# Substitutions in a minibinder against a DUF1499 domain-containing protein

A serine at the tip of a strand, leading into a loop of alanine, leucine and methionine, is the most distinctive residue of this site on the target, a DUF1499 domain-containing protein. The site continues across a second loop and along a helix.

Target sequence: MMFAGKRPNNLGVNDGKLAPCPNTPNCVCSQDTDAGHKIEPLTYNSTVAEAIANLKQVIQSMPKTQIITENTNYLYAEFTSALMGFVDDVEFYLDDTAKVIHVRSASRLGKSDLGVNRNRIEAIRTKLKEIKS

Starting 92-residue minibinder: NLKKEELINTLKFTFEILLMEIFAMMIMGILKKKGIANGKKIEEAMDKVESVDYEKDPEAEKKLSPDLQKVVKIEKKLKKKFEKLIKKIKNQ

Predicted structure:
Amino acid sequence: MMFAGKRPNNLGVNDGKLAPCPNTPNCVCSQDTDAGHKIEPLTYNSTVAEAIANLKQVIQSMPKTQIITENTNYLYAEFTSALMGFVDDVEFYLDDTAKVIHVRSASRLGKSDLGVNRNRIEAIRTKLKEIKS
Amino acid sequence: NLKKEELINTLKFTFEILLMEIFAMMIMGILKKKGIANGKKIEEAMDKVESVDYEKDPEAEKKLSPDLQKVVKIEKKLKKKFEKLIKKIKNQ
């Protein structure tokens, strides 16, 4: 892949938190507080296992996706563009007490993503609502 | 409605990825004509084009080479056409 970049080393959850976004606009994270990076978490009203299953169904319906890591309350997927091979890293961390899915969606390369990472999460949010209805 | 909202969000996401791919291809073509096939130089040129929008600096576009200024102008035209498409979908 011409523009795949390197898989980052800050993936995962540390003390209940996804990594904060870097100081570039090509990242959103539901646990960040600044307007440029913050995004609302996803929600669920099911078991964690069912929420993970629904999330996997949505991700697998989207083109050029690969689930890399799956744990009881965490999911990490790579989204790859069709032509140039740009890779965005998308993480989901489920907090079952709050019934939310914290998200981080970040591009590996570049500075601006033209809103891709934010709109990806919004697309996933609406796709999840559709399968729950 | 939810299906229309989902379509719009998917189209925005898809268009933005496509636009990034178009820019990468255009910049590669420009640099190849100058004898540059170095991936790092291509990435640097893409960063310059992207900074026009990211940094909100009205002078940033003028600092680009004429070839890269054409890429930015094409970006603006494609974005405008896409906004019209989204409006049309919202109105149906």

The binder's first helix runs along the target helix from Glu130 to Val116, then reaches that serine, Ser81. Its second helix lies near target Phe3, Phe86 and Ser112. All structures and binding effects described here are computed predictions, not measurements. Substitutions are always in the binder, and each mutant is made from and compared with the running best.

(1) Glu21Asp is predicted to stabilize the complex and becomes the running best. Both acids hydrogen-bond to target Ser81 and the backbone of Ala82, Leu83 and Met84, and binder Phe13 now also reaches target Phe79. Backbone amides are natural partners for a carboxylate, and the shorter aspartate may hold the same arrangement with less flexibility to lose.

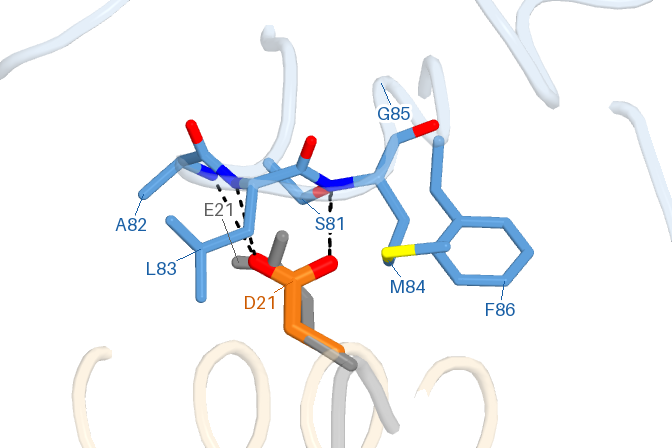
Glu21Asp beside target Ser81 to Phe86, with the old side chain in gray, the new one in orange and target residues in blue. The close-ups each come from a single predicted structure, whose polar contacts are dashed; some don't hold up in repeat predictions, and the text doesn't count them.

(2) Glu50Leu ranks far lower and is dropped. The glutamate, in the second helix, makes a backbone hydrogen bond to target Ser112 and rests against Leu114, whereas leucine only grazes the target. Binder Ile42, Met46 and Asp47 lose contacts while new ones form around target Phe3, suggesting that the helix shifts.

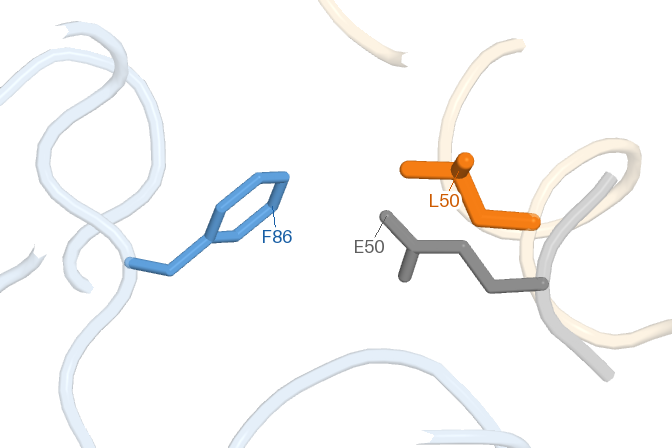
Glu50Leu near target Phe86, with the old binder laid onto the new pose.

(3) With Asp47Ser, predicted binding is weaker, so the aspartate stays. It lies against target Gly110 and Lys111 and hydrogen-bonds to the Lys111 backbone. Serine keeps no lasting contact, probably because it is too short to reach this loop.

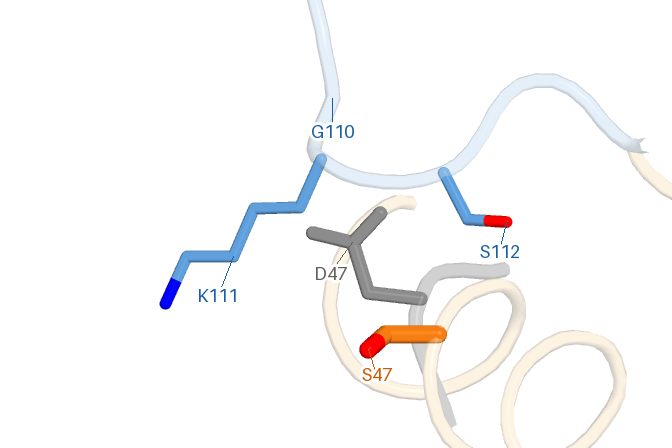
Asp47Ser beside target Gly110, Lys111 and Ser112.

(4) Glu16Ala is predicted to destabilize the complex greatly and is not kept. The glutamate, in the first helix, lies along target Leu114 to Val116 and hydrogen-bonds to Asn119 and the Val116 backbone. Alanine touches only Val116, and binder Phe13 loses target Phe79. The missing hydrogen bonds may account for the cost in this particular background.

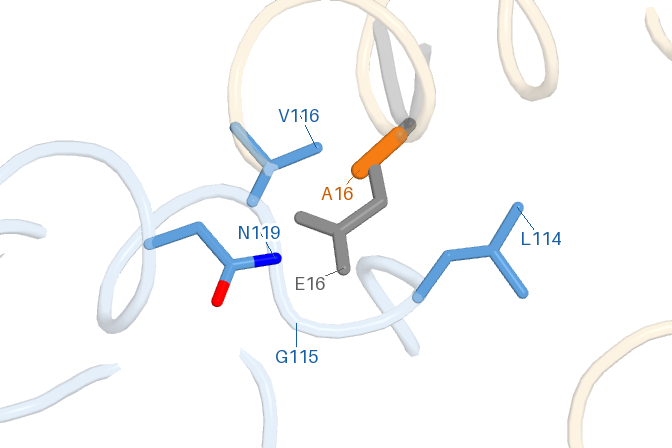
Glu16Ala with target Leu114, Gly115, Val116 and Asn119.

(5) Glu50Thr ranks higher and is carried forward. Threonine preserves the backbone hydrogen bond to target Ser112 and the packing against Leu114, so the contacts do not explain the gain. A compact polar residue may simply fit beside this loop more easily than glutamate or leucine.

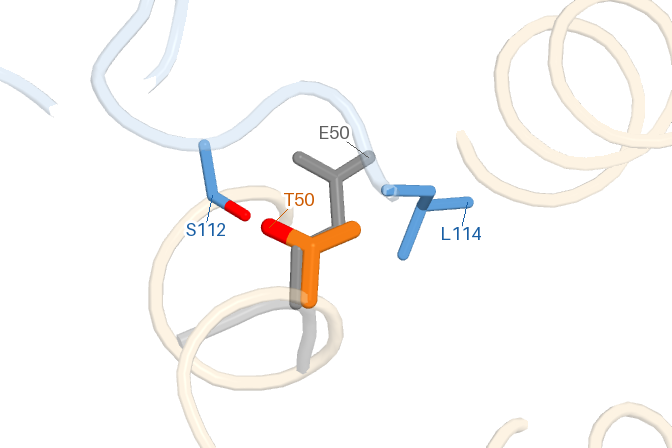
Glu50Thr with target Ser112 and Leu114.

(6) Leu2Tyr/Met20Tyr/Asp21Met/Ser51Gln ranks far lower and is discarded. In the running best, binder Leu2 meets target Lys129 and Glu130, binder Met20 meets target Phe86, Asp113 and Leu114, and binder Ser51 skims target Ser112. The mutant cannot be placed reliably on the target. Losing the hydrogen bonds of binder Asp21 is a plausible cause, but no substitution is isolated.

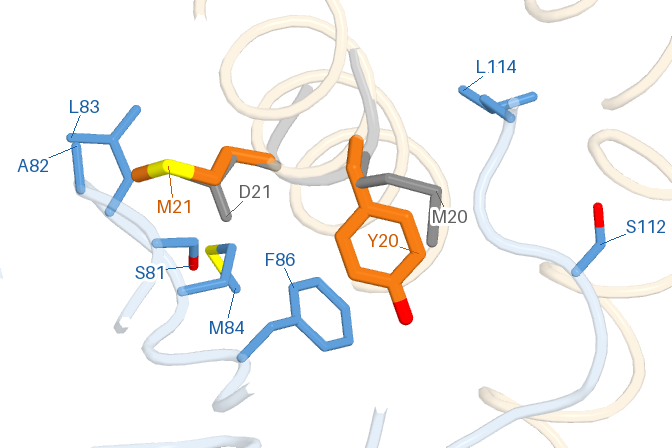
Asp21Met and Met20Tyr near target Ser81 to Met84, Phe86 and Leu114, with the mutant laid onto the earlier design's pose.

(7) Asn9Tyr gives stronger predicted binding and becomes the running best. The asparagine's hydrogen bond to the target Glu122 backbone disappears, but the ring covers Glu122 and Ala123 and extends to Thr126. Nearby, binder Phe13 trades target Val116 for Ala123. Broader packing along the target helix may outweigh the lost bond.

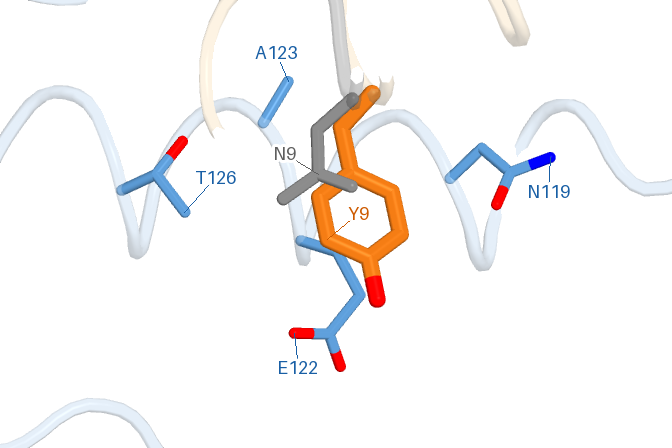
Asn9Tyr against target Asn119, Glu122, Ala123 and Thr126.

(8) Lys3His leaves the ranking about the same and is not adopted. Near the binder's N terminus, lysine hardly reaches target Glu130, while histidine contacts it and forms a hydrogen bond. Such a bond at the edge of the site may gain little over bonds to water.

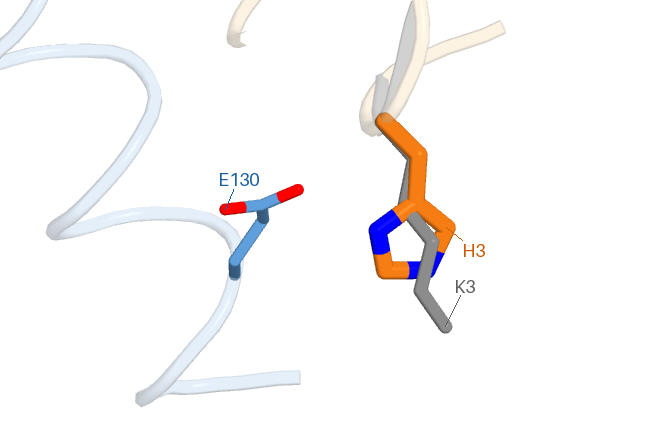
Lys3His beside target Glu130.

(9) Glu16Ala, now in a binder carrying Tyr9 and Thr50, makes little difference to predicted binding, and the running best stands. The hydrogen bonds to target Val116 and Asn119 are lost again. This time alanine keeps contact with target Leu114 as well as Val116, and binder Phe13 gains target Phe79 and Val116 while leaving Ala123. That repacking may supply compensation that mutant 4 lacks.

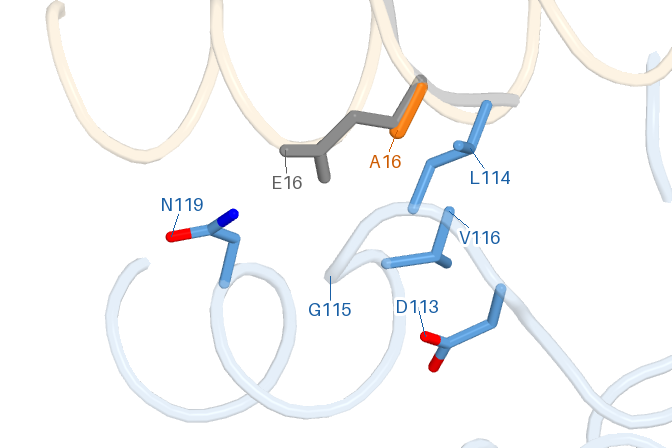
Glu16Ala with target Asp113 to Val116 and Asn119.

(10) For Glu6Tyr/Glu16Val/Leu19Asn/Met28Leu, predicted binding is much weaker, and the set is dropped. Binder position 6 loses its salt bridge to target Lys127, and position 16 loses its hydrogen bonds. Binder Asn19 lets go of target Leu114, while binder Leu28 keeps target Met2 but not Phe3 or Met84. These losses may add up, though their separate costs are unknown.

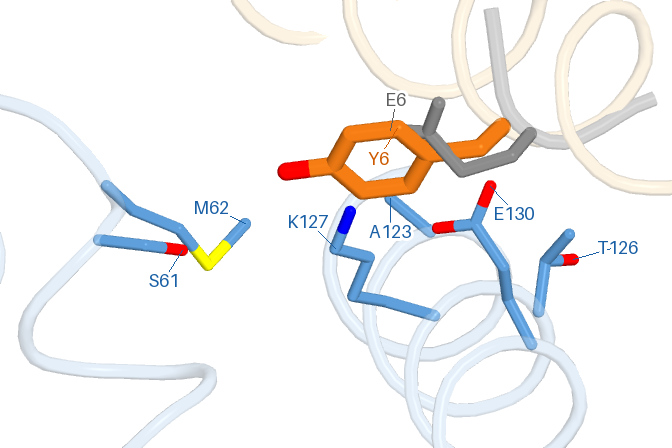
Glu6Tyr among target Met62, Ala123, Thr126, Lys127 and Glu130.

(11) Glu5Ile ranks about level with the running best and is not kept. Glutamate leans on target Thr126, which isoleucine only brushes. This peripheral contact appears to contribute little.

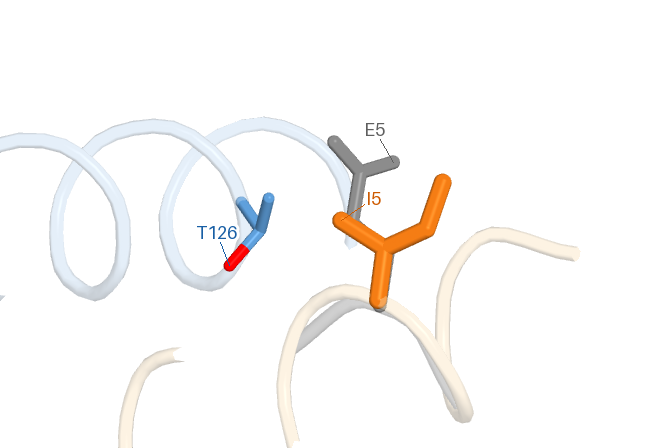
Glu5Ile beside target Thr126.

(12) Glu6Val has no clear effect on predicted stability, so glutamate remains. Valine still lies against target Thr126, Lys127 and Glu130. Removing the charge ends both a salt bridge with Lys127 and a close approach to the like-charged Glu130, and these effects may cancel.

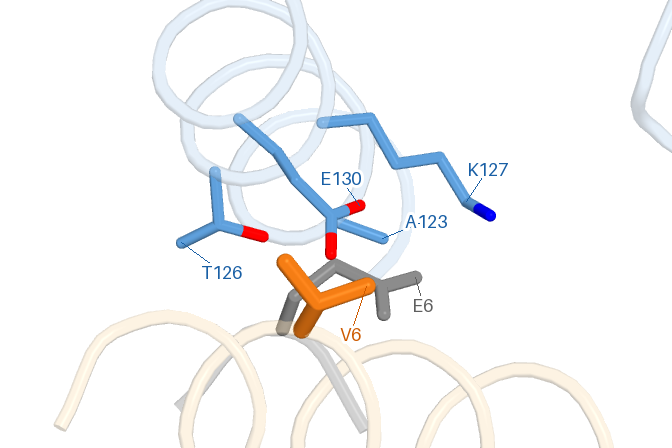
Glu6Val with target Ala123, Thr126, Lys127 and Glu130.

(13) Tyr9Asn/Glu16Ala/Leu19Phe/Glu43Met is predicted to stabilize the complex, and all four substitutions are carried forward. Binder Glu43 scarcely reaches target Leu109, whereas methionine settles against Phe3, Phe86 and Leu109, a hydrophobic patch suited to a flexible nonpolar chain. Binder Asn9 regains its bond to the target Glu122 backbone, and binder Thr10 and Lys12 gain hydrogen bonds to target Lys127 and Asn119, respectively. Binder Ala16 touches only target Val116, and binder Phe19 has just a glancing contact with target Leu114. The methionine is a plausible contributor, but no mutant tests it alone.

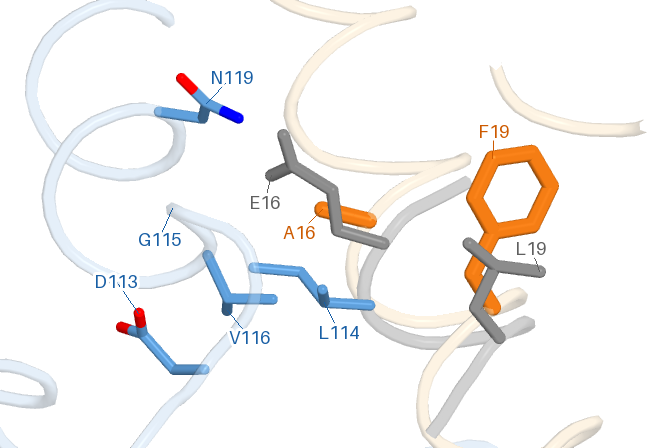
Glu16Ala and Leu19Phe near target Asp113 to Val116 and Asn119.

(14) Asp21Ser ranks far lower and is rejected. Aspartate hydrogen-bonds to target Ser81 and the backbone that follows it, and with serine the binder has no dependable placement. Shorter and uncharged, serine probably cannot span those partners as either acid does.

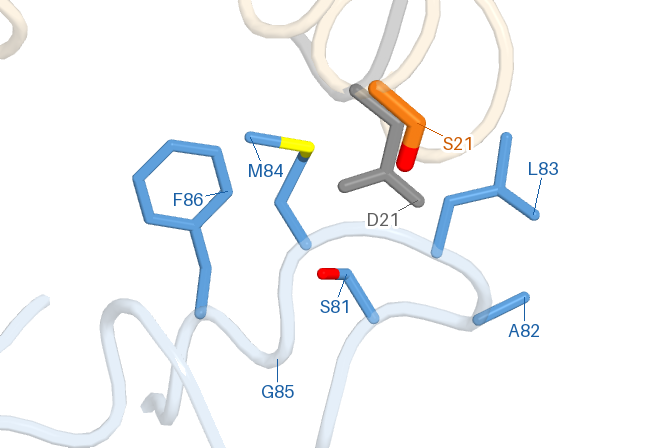
Asp21Ser near target Ser81 to Phe86, with the mutant laid onto the earlier design's pose.

(15) With Glu6Ser, predicted binding is essentially unchanged, and the running best holds. Serine gives up the salt bridge to target Lys127 but hydrogen-bonds to Glu130, and binder Asn9 gains a bond to target Thr126. As with valine, the charge here seems dispensable.

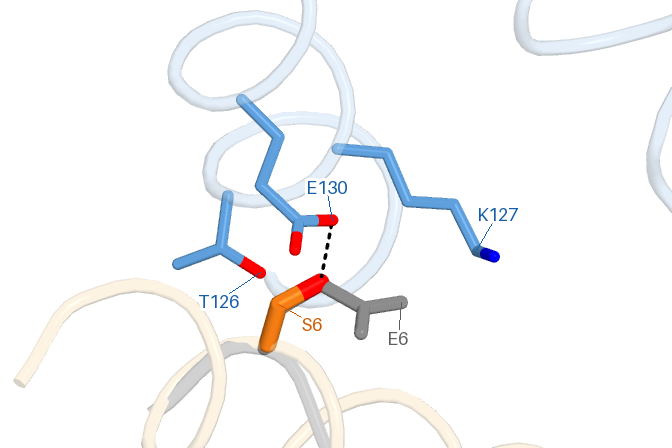
Glu6Ser with target Thr126, Lys127 and Glu130.

(16) Phe13Met ranks about the same and is not adopted. Methionine retains the ring's contacts with target Met62, Asn119 and Arg120 but not those with Phe79 and Val116. A sizeable hydrophobic side chain appears to be enough, whether or not it is aromatic.

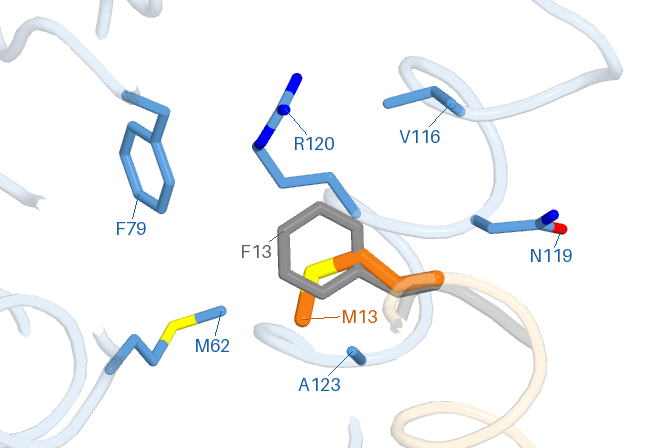
Phe13Met among target Met62, Phe79, Val116, Asn119 and Arg120.

(17) Lys3His, tested on the present running best, again leaves predicted binding much as it was and is not kept. Histidine replaces a faint contact with target Glu130 by a hydrogen bond, reinforcing the inference that this bond is worth little.

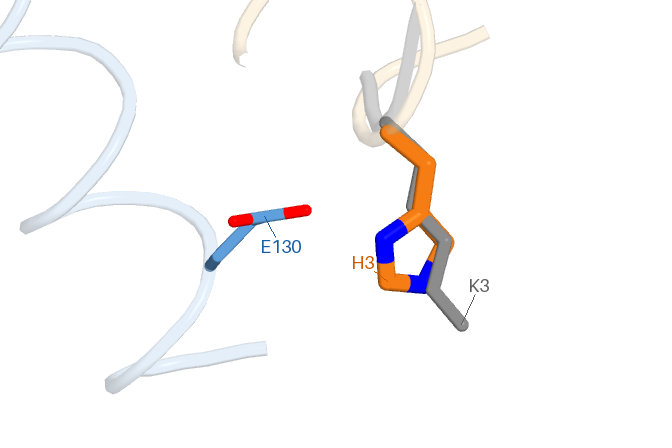
Lys3His next to target Glu130.

The overall best is mutant 13, which ranks far higher than the start and has a confidently predicted interface. It differs from the start by Glu16Ala/Leu19Phe/Glu21Asp/Glu43Met/Glu50Thr, with position 9 back to asparagine.

Final sequence: NLKKEELINTLKFTFAILFMDIFAMMIMGILKKKGIANGKKIMEAMDKVTSVDYEKDPEAEKKLSPDLQKVVKIEKKLKKKFEKLIKKIKNQ

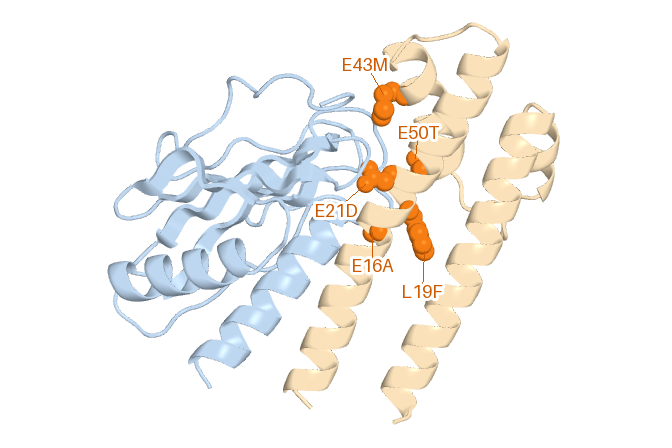
The whole final complex, with the target in pale blue, the binder in pale orange and side chains that differ from the start as orange spheres.

Against this target, the predictions most clearly favor a carboxylate at binder position 21, aspartate ahead of glutamate, to engage target Ser81 and the adjoining backbone. Along the target loop from Gly110 to Leu114, they favor aspartate at binder position 47 and threonine at 50. Hydrophobic packing surrounds these polar contacts, with phenylalanine or methionine serving at binder position 13. The best design also has methionines at 20, 28 and 43, although these are varied only in combinations.

At binder position 9, tyrosine ranks above asparagine as a single substitution, yet the best design does without it. Replacing binder Glu16 with alanine is very costly in one background and tolerated in others, so it needs checking in context. Binder positions 3, 5 and 6 accept the single substitutions tried, with no clear gain. The predictions argue against serine at binder position 21 or 47, leucine at 50, and combinations that remove several established contacts with little in return.